The target is the toxin Doc, from Actinomycetes.

Target sequence: MELRIDIRWLLDRQERVLGKELEVRDYSGLVAAIARHRVNTPHLDVGEPDAYWRAAALLDTIVLQRPLPARNELYGRAVAEAYLEVSGETLAASQQEWIQLIQDIRALRLTAYDIADRLRSWRQI

Starting minibinder sequence: NKKEEIKQELKITLYALFKSLIKYIALILKKTKEELKKSDDGDEAKEIIKEAIKKIIKVIIEYPYEFAEIIYEYYEKLKNQ

Computed backbone of the complex, before any changes:
Amino acid sequence: MELRIDIRWLLDRQERVLGKELEVRDYSGLVAAIARHRVNTPHLDVGEPDAYWRAAALLDTIVLQRPLPARNELYGRAVAEAYLEVSGETLAASQQEWIQLIQDIRALRLTAYDIADRLRSWRQI
Amino acid sequence: NKKEEIKQELKITLYALFKSLIKYIALILKKTKEELKKSDDGDEAKEIIKEAIKKIIKVIIEYPYEFAEIIYEYYEKLKNQ
């Protein structure tokens, strides 16, 4: 099942997670995140993306494009978790595993596919 | 009116994707510059530059597929109007 979200969904999550004090400063970062997560053929060597790739695209774009003035890491994580939850997936990951993933993203060590693999490794059956 | 809305959404989306691509490349270059400042070894510096080039090439190769997919999606929307 392929879930596609829109920018209203992202804004609702921003308000729920971070409250009214942190408003969006770079709206184009959110538009880019939405566009990326909708891609069906993001790479020649990969078939259609799954929910984990789409969550990774959202997380990667939010963390790196930094649409908020602060706490983009918290926001990106919240979006990715909510996206996977709505997609019917459950993750089992510690706070330290999340911190390490986000540190690796910020260090430019991971592509969206690497991020998706990491998230997928946390899948709980 | 629906056709014009779809065309405007496409323009906004492509612009946002382009901005994100430019920022991604800028981040790679910034990170590479920082790594080079820490390196005193010529062989290490060559590897740092080589890795940066690989990352940039990968981004440049991958992003056109994302652009093409978005353009195709909006083409289908326009065709169905």

None of these binders was made or assayed; their structures and binding effects are all computed predictions.

K23Y/K31G is a predicted loss for binding relative to the starting design. In the binder's first helix, K23 lies against Doc Q65 and hydrogen-bonds to its backbone, while K31 only grazes Doc A107 and L108. The candidate cannot be placed reliably on the target, so its new contacts are unknown. Losing the lysine's hydrogen bond or loosening the helix with glycine could each be responsible.

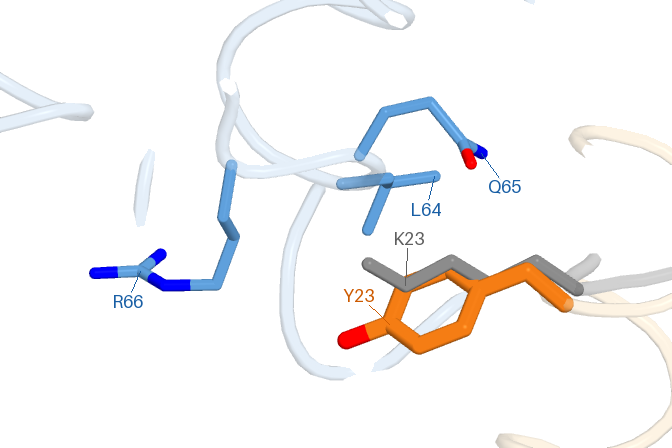
K23Y beside Doc L64, Q65 and R66, with the old side chain in gray, the new one in orange and target residues in blue. Here and below, any dashes link polar atoms that lie close in one sampled model; the text follows the consensus of the predictions, so the two can differ.

The S20T variant's predicted affinity stays about level with the current lead, still the starting design. Binder S20 rests against Doc Q65 and forms a backbone hydrogen bond with it. Threonine loses that bond but touches both Q65 and A32, and binder Y24 gains hydrogen bonds to Doc R36 and D60. These changes may offset one another, and serine stays.

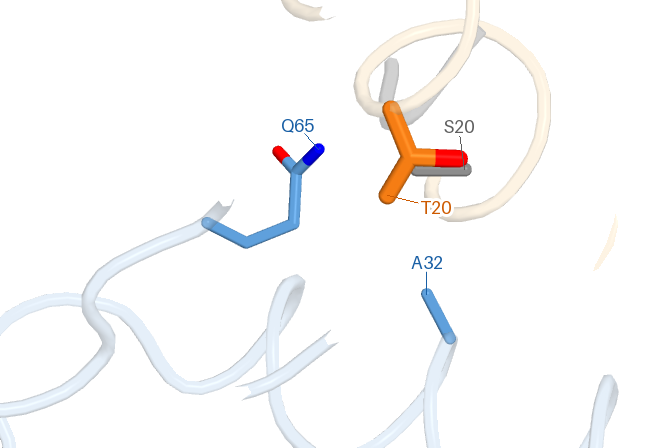
S20T with Doc A32 and Q65.

When L27F is introduced into the current lead, modelled binding weakens. Binder L27, on the first helix, nestles against Doc L64 and L108. No dependable bound structure emerges for the phenylalanine variant, but a plausible inference is that a broad, rigid ring suits this aliphatic patch less well than leucine does.

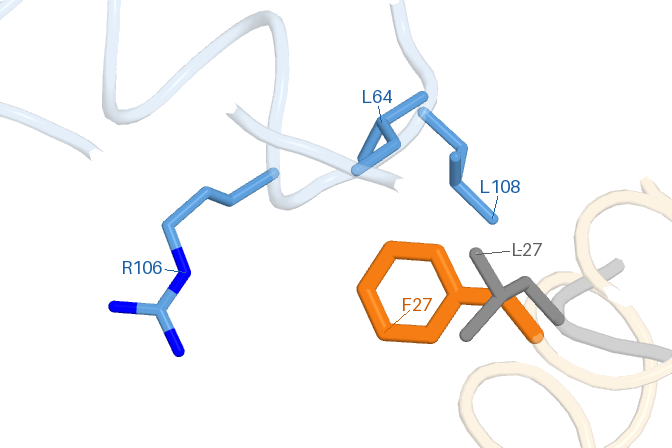
L27F with Doc L64, R106 and L108.

L27P is a large predicted loss for binding. It removes the same leucine from Doc L64 and L108, and again the bound arrangement is uncertain. Proline has a shorter reach and lacks the amide hydrogen a helix relies on, so distortion of the binder may explain the heavier penalty. Leucine is retained.

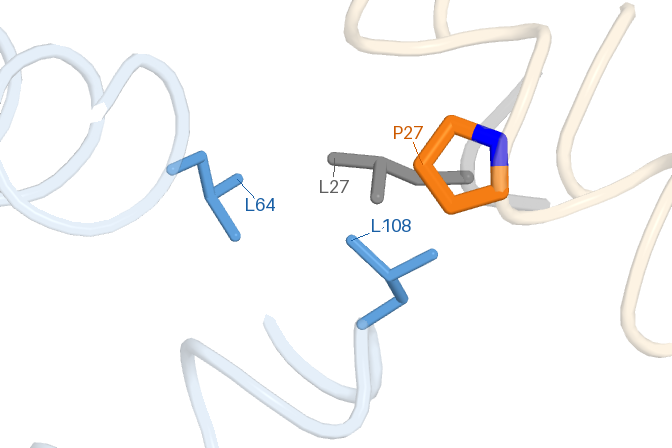
L27P with Doc L64 and L108.

The E73D variant's computed affinity remains close to that of the current lead. E73, on the binder's second helix, forms salt bridges with Doc R4 and R38. Aspartate, one methylene shorter, holds no lasting contact, and binder K55 also loses its hydrogen bond to the backbone of Doc L108. The contacts do not explain why this costs so little. Glutamate stays.

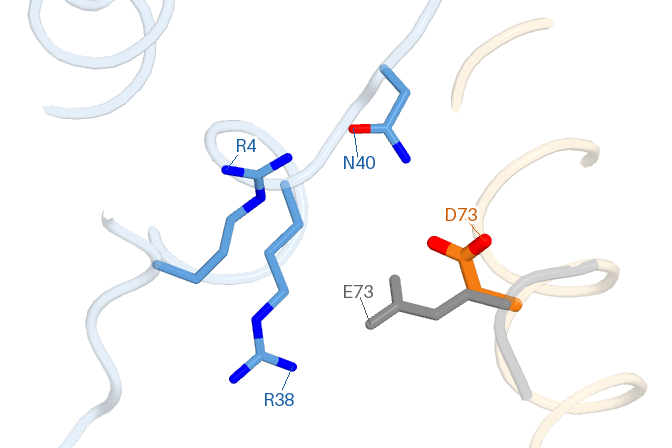
E73D with Doc R4, R38 and N40.

With I12V in the current lead, predicted binding is essentially unchanged. Isoleucine and valine both merely brush Doc V31 from the first helix, so the deleted carbon probably contributes little. The substitution is not kept.

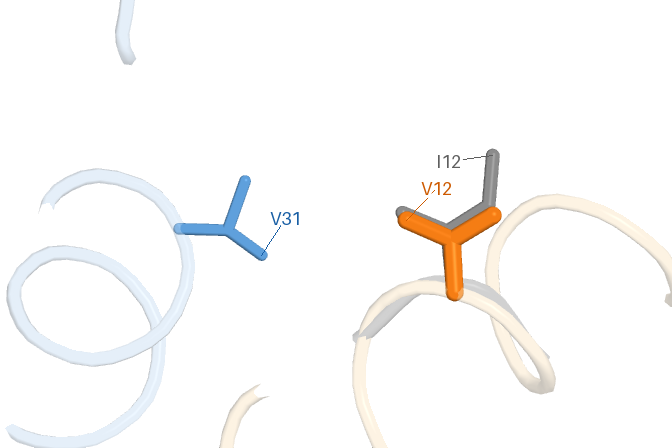
I12V with Doc V31.

L17M is predicted to be binding-neutral. Binder L17 sits against Doc A35, whereas the longer, more flexible methionine spans A32 and A35. Binder S20 also gains a hydrogen bond to Doc Q65. This small nonpolar surface appears to accept either side chain, and leucine remains.

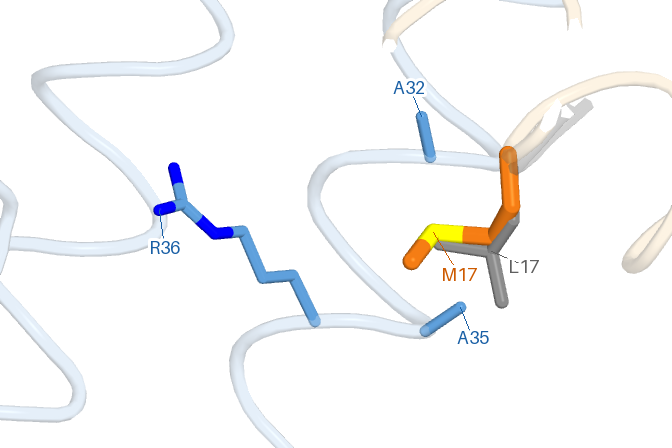
L17M with Doc A32, A35 and R36.

The K31Q variant's predicted affinity rises above that of the current lead. Where lysine only skims Doc A107 and L108, glutamine hydrogen-bonds to the backbone of A107 and settles against L108. A neutral amide is a good partner for a backbone carbonyl and is cheaper to remove from water than a charged amine, which may explain its fit beside a leucine. This candidate becomes the current lead.

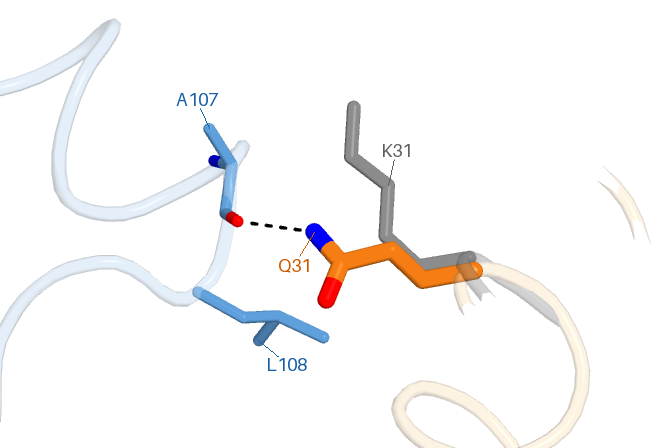
K31Q with Doc A107 and L108.

When S20A/P64S is added, modelled binding improves greatly. Binder A20 keeps serine's packing and backbone hydrogen bond with Doc Q65, while position 64, in the second helix, has no persistent target contact as either proline or serine. The surroundings shift: binder L17 moves from Doc A35 to R36, binder E62 forms a salt bridge with that arginine, and binder Y63 leans against it. Binder K19 loses its hydrogen bond to Doc S28.

Alanine favors a helix more than serine does, and removing a proline may let the second helix seat differently, but neither substitution can be credited separately. Both are carried forward.

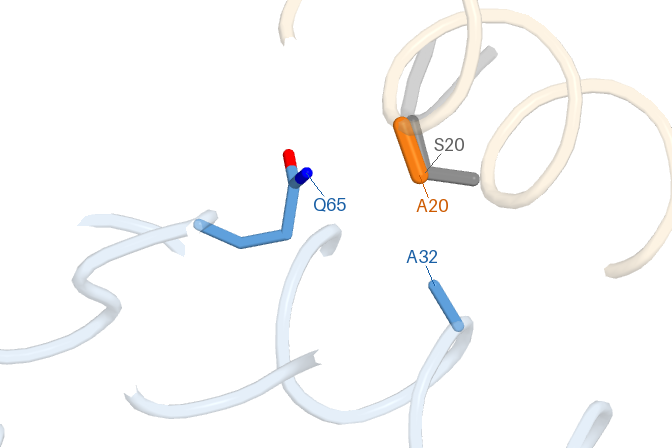
S20A with Doc A32 and Q65.

A16G is a computed loss for binding. The methyl group of binder A16 fits against Doc S28, V31 and A32, all of which glycine scarcely reaches. Binder I12 gains contact with Doc V31, while binder E69 loses a hydrogen bond to Doc T41. Poorer packing and a more flexible helix are likely causes, and alanine stays.

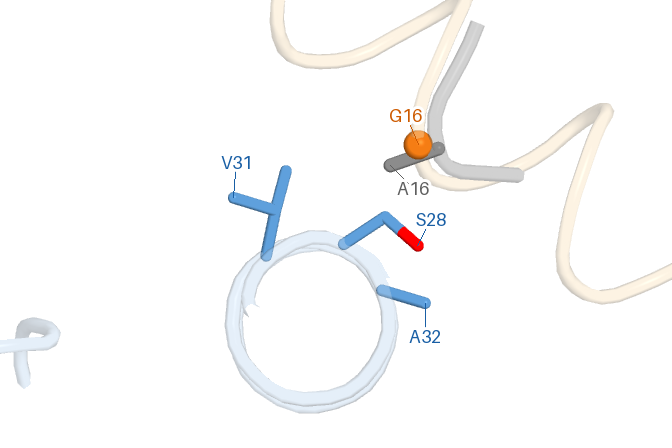
A16G with Doc S28, V31 and A32.

The I28V/E66K variant's affinity is expected to sink below that of the current lead. Valine preserves isoleucine's contact with Doc L108, although neighboring binder L27 loses its own. At binder position 66, lysine still lies along Doc R36 and V39 and also reaches W53, but the salt bridge to R36 is gone. Binder K19 regains its bond to Doc S28. A positive charge beside arginine may be unfavorable, as may thinner packing around L108; the pair cannot separate these effects, and neither substitution is kept.

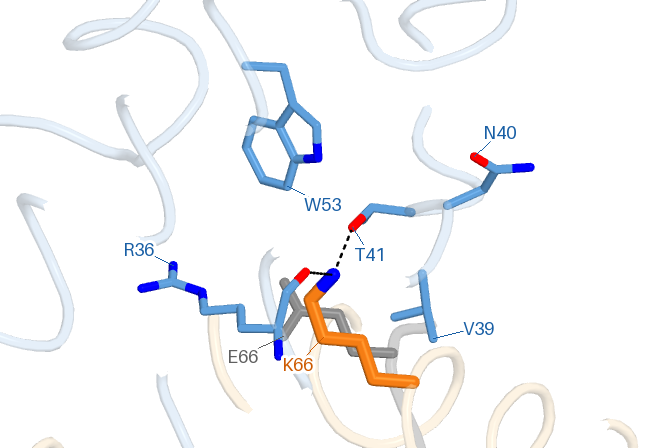
E66K with Doc R36, V39, N40, T41 and W53.

When E66A is introduced into the current lead, predicted binding improves. Alanine still touches Doc R36 but gives up glutamate's salt bridge and its contact with Doc V39. On the first helix, T13 now meets Doc V31, L17 moves from Doc R36 to A32 and A35, and A16 parts from Doc A32. Binder E69 loses its hydrogen bond to Doc T41.

The salt bridge from position 66 thus appears dispensable, perhaps because binder E62 already pairs with the same arginine. A small, helix-favoring residue may let the surfaces settle together more comfortably. This candidate becomes the current lead.

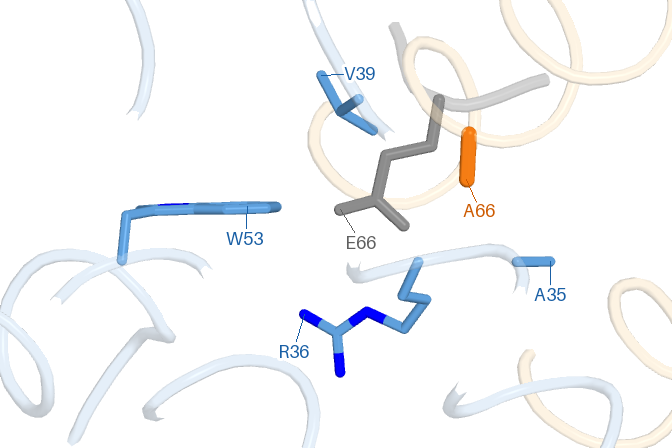
E66A with Doc A35, R36, V39 and W53.

K19L is binding-neutral in the predictions. Binder K19 hydrogen-bonds to Doc S28 in the current lead, whereas leucine makes only glancing contact with S28 and Q65. That bond comes and goes among the candidates, suggesting that it is worth little. Lysine is retained.

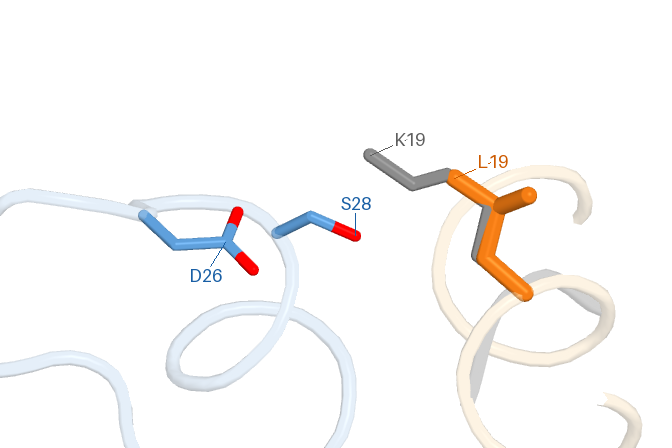
K19L with Doc D26 and S28.

The A20N variant's computed affinity falls far below that of the current lead. Asparagine keeps alanine's contacts with Doc Q65, adds another hydrogen bond to it and touches Doc A32. Binder Y24 and E69 gain hydrogen bonds to Doc D60 and T41, respectively, and binder E62 no longer sits near the like charge of D60. Against this, binder K19 loses its bond to Doc S28, and binder K58 leaves Doc T111.

The contacts alone do not account for so large a drop. Since threonine performs about like serine here in an earlier lead, the site may tolerate a small hydroxyl group yet penalize burial of a larger amide. Alanine stays.

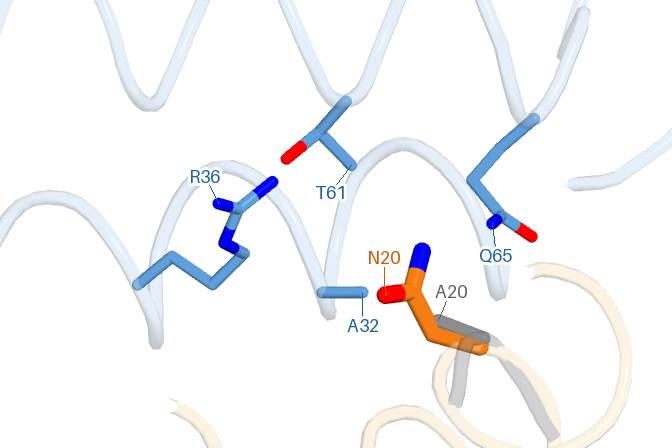
A20N with Doc A32, R36, T61 and Q65.

When E62D is placed in the current lead, modelled binding hardly changes. Binder E62 pairs with Doc R36, hydrogen-bonds to the backbone of A112 and rests on Y113, but it also lies near the negative charge of Doc D60. Aspartate keeps only the salt bridge. Relief from repulsion may balance the lost contacts, and the substitution is not adopted.

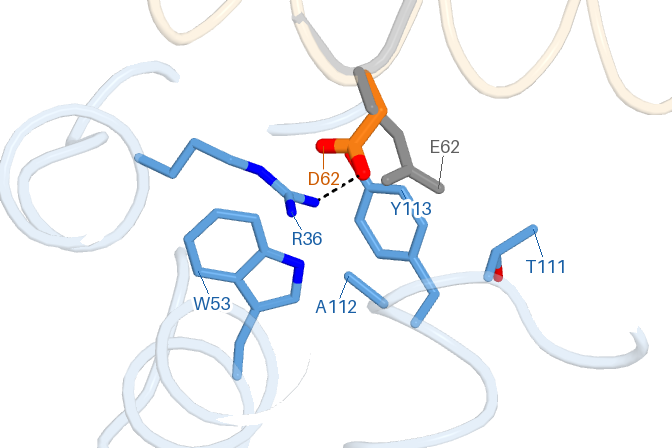
E62D with Doc R36, W53, T111, A112 and Y113.

Y63W is a predicted loss for binding. Binder Y63 lies against Doc R36, and tryptophan extends this contact to A32. Binder E62 moves clear of Doc D60, but the binder loses the hydrogen bond from K19 to Doc S28 and the contact of K58 with Doc T111. The larger ring may nudge the helices out of position, and tyrosine is kept.

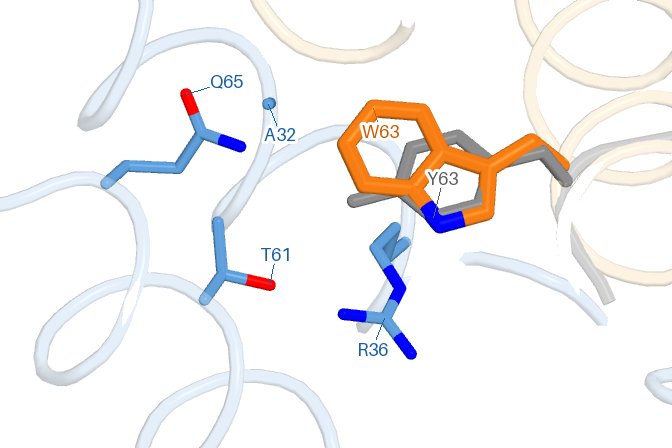
Y63W with Doc A32, R36, T61 and Q65.

The best design of the series carries S20A/K31Q/P64S/E66A. Its predicted binding is far better than that of the start, and its interface is modelled with confidence.

Final sequence: NKKEEIKQELKITLYALFKALIKYIALILKQTKEELKKSDDGDEAKEIIKEAIKKIIKVIIEYSYAFAEIIYEYYEKLKNQ

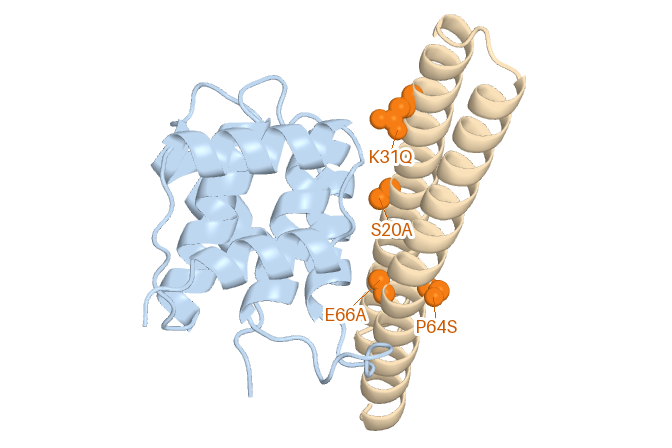
The final complex, with Doc in pale blue, the binder in pale orange and the side chains that differ from the start as orange spheres.

The predictions favor a binder whose first helix presents small residues to Doc S28, V31, A32 and Q65: alanine at 16 and alanine at 20, the latter assessed only together with serine in place of proline at 64. Position 17 accepts leucine or methionine. Farther along, the favored arrangement has K23 bonded to the backbone of Doc Q65, Y24 and L27 against Doc L64, and glutamine at 31 reaching the backbone of Doc A107.

On the second helix, the predictions favor surrounding Doc R36 with an acidic residue at 62, tyrosine at 63 and alanine at 66. Binder positions 12, 19 and 73 tolerate the replacements tried. The predictions disfavor glycine at 16, asparagine at 20, phenylalanine and especially proline at 27, tryptophan at 63, and the pairs K23Y/K31G and I28V/E66K. Around Doc A32 and R36 in particular, a compact side chain that fits tends to do better in the models than a larger one that touches more.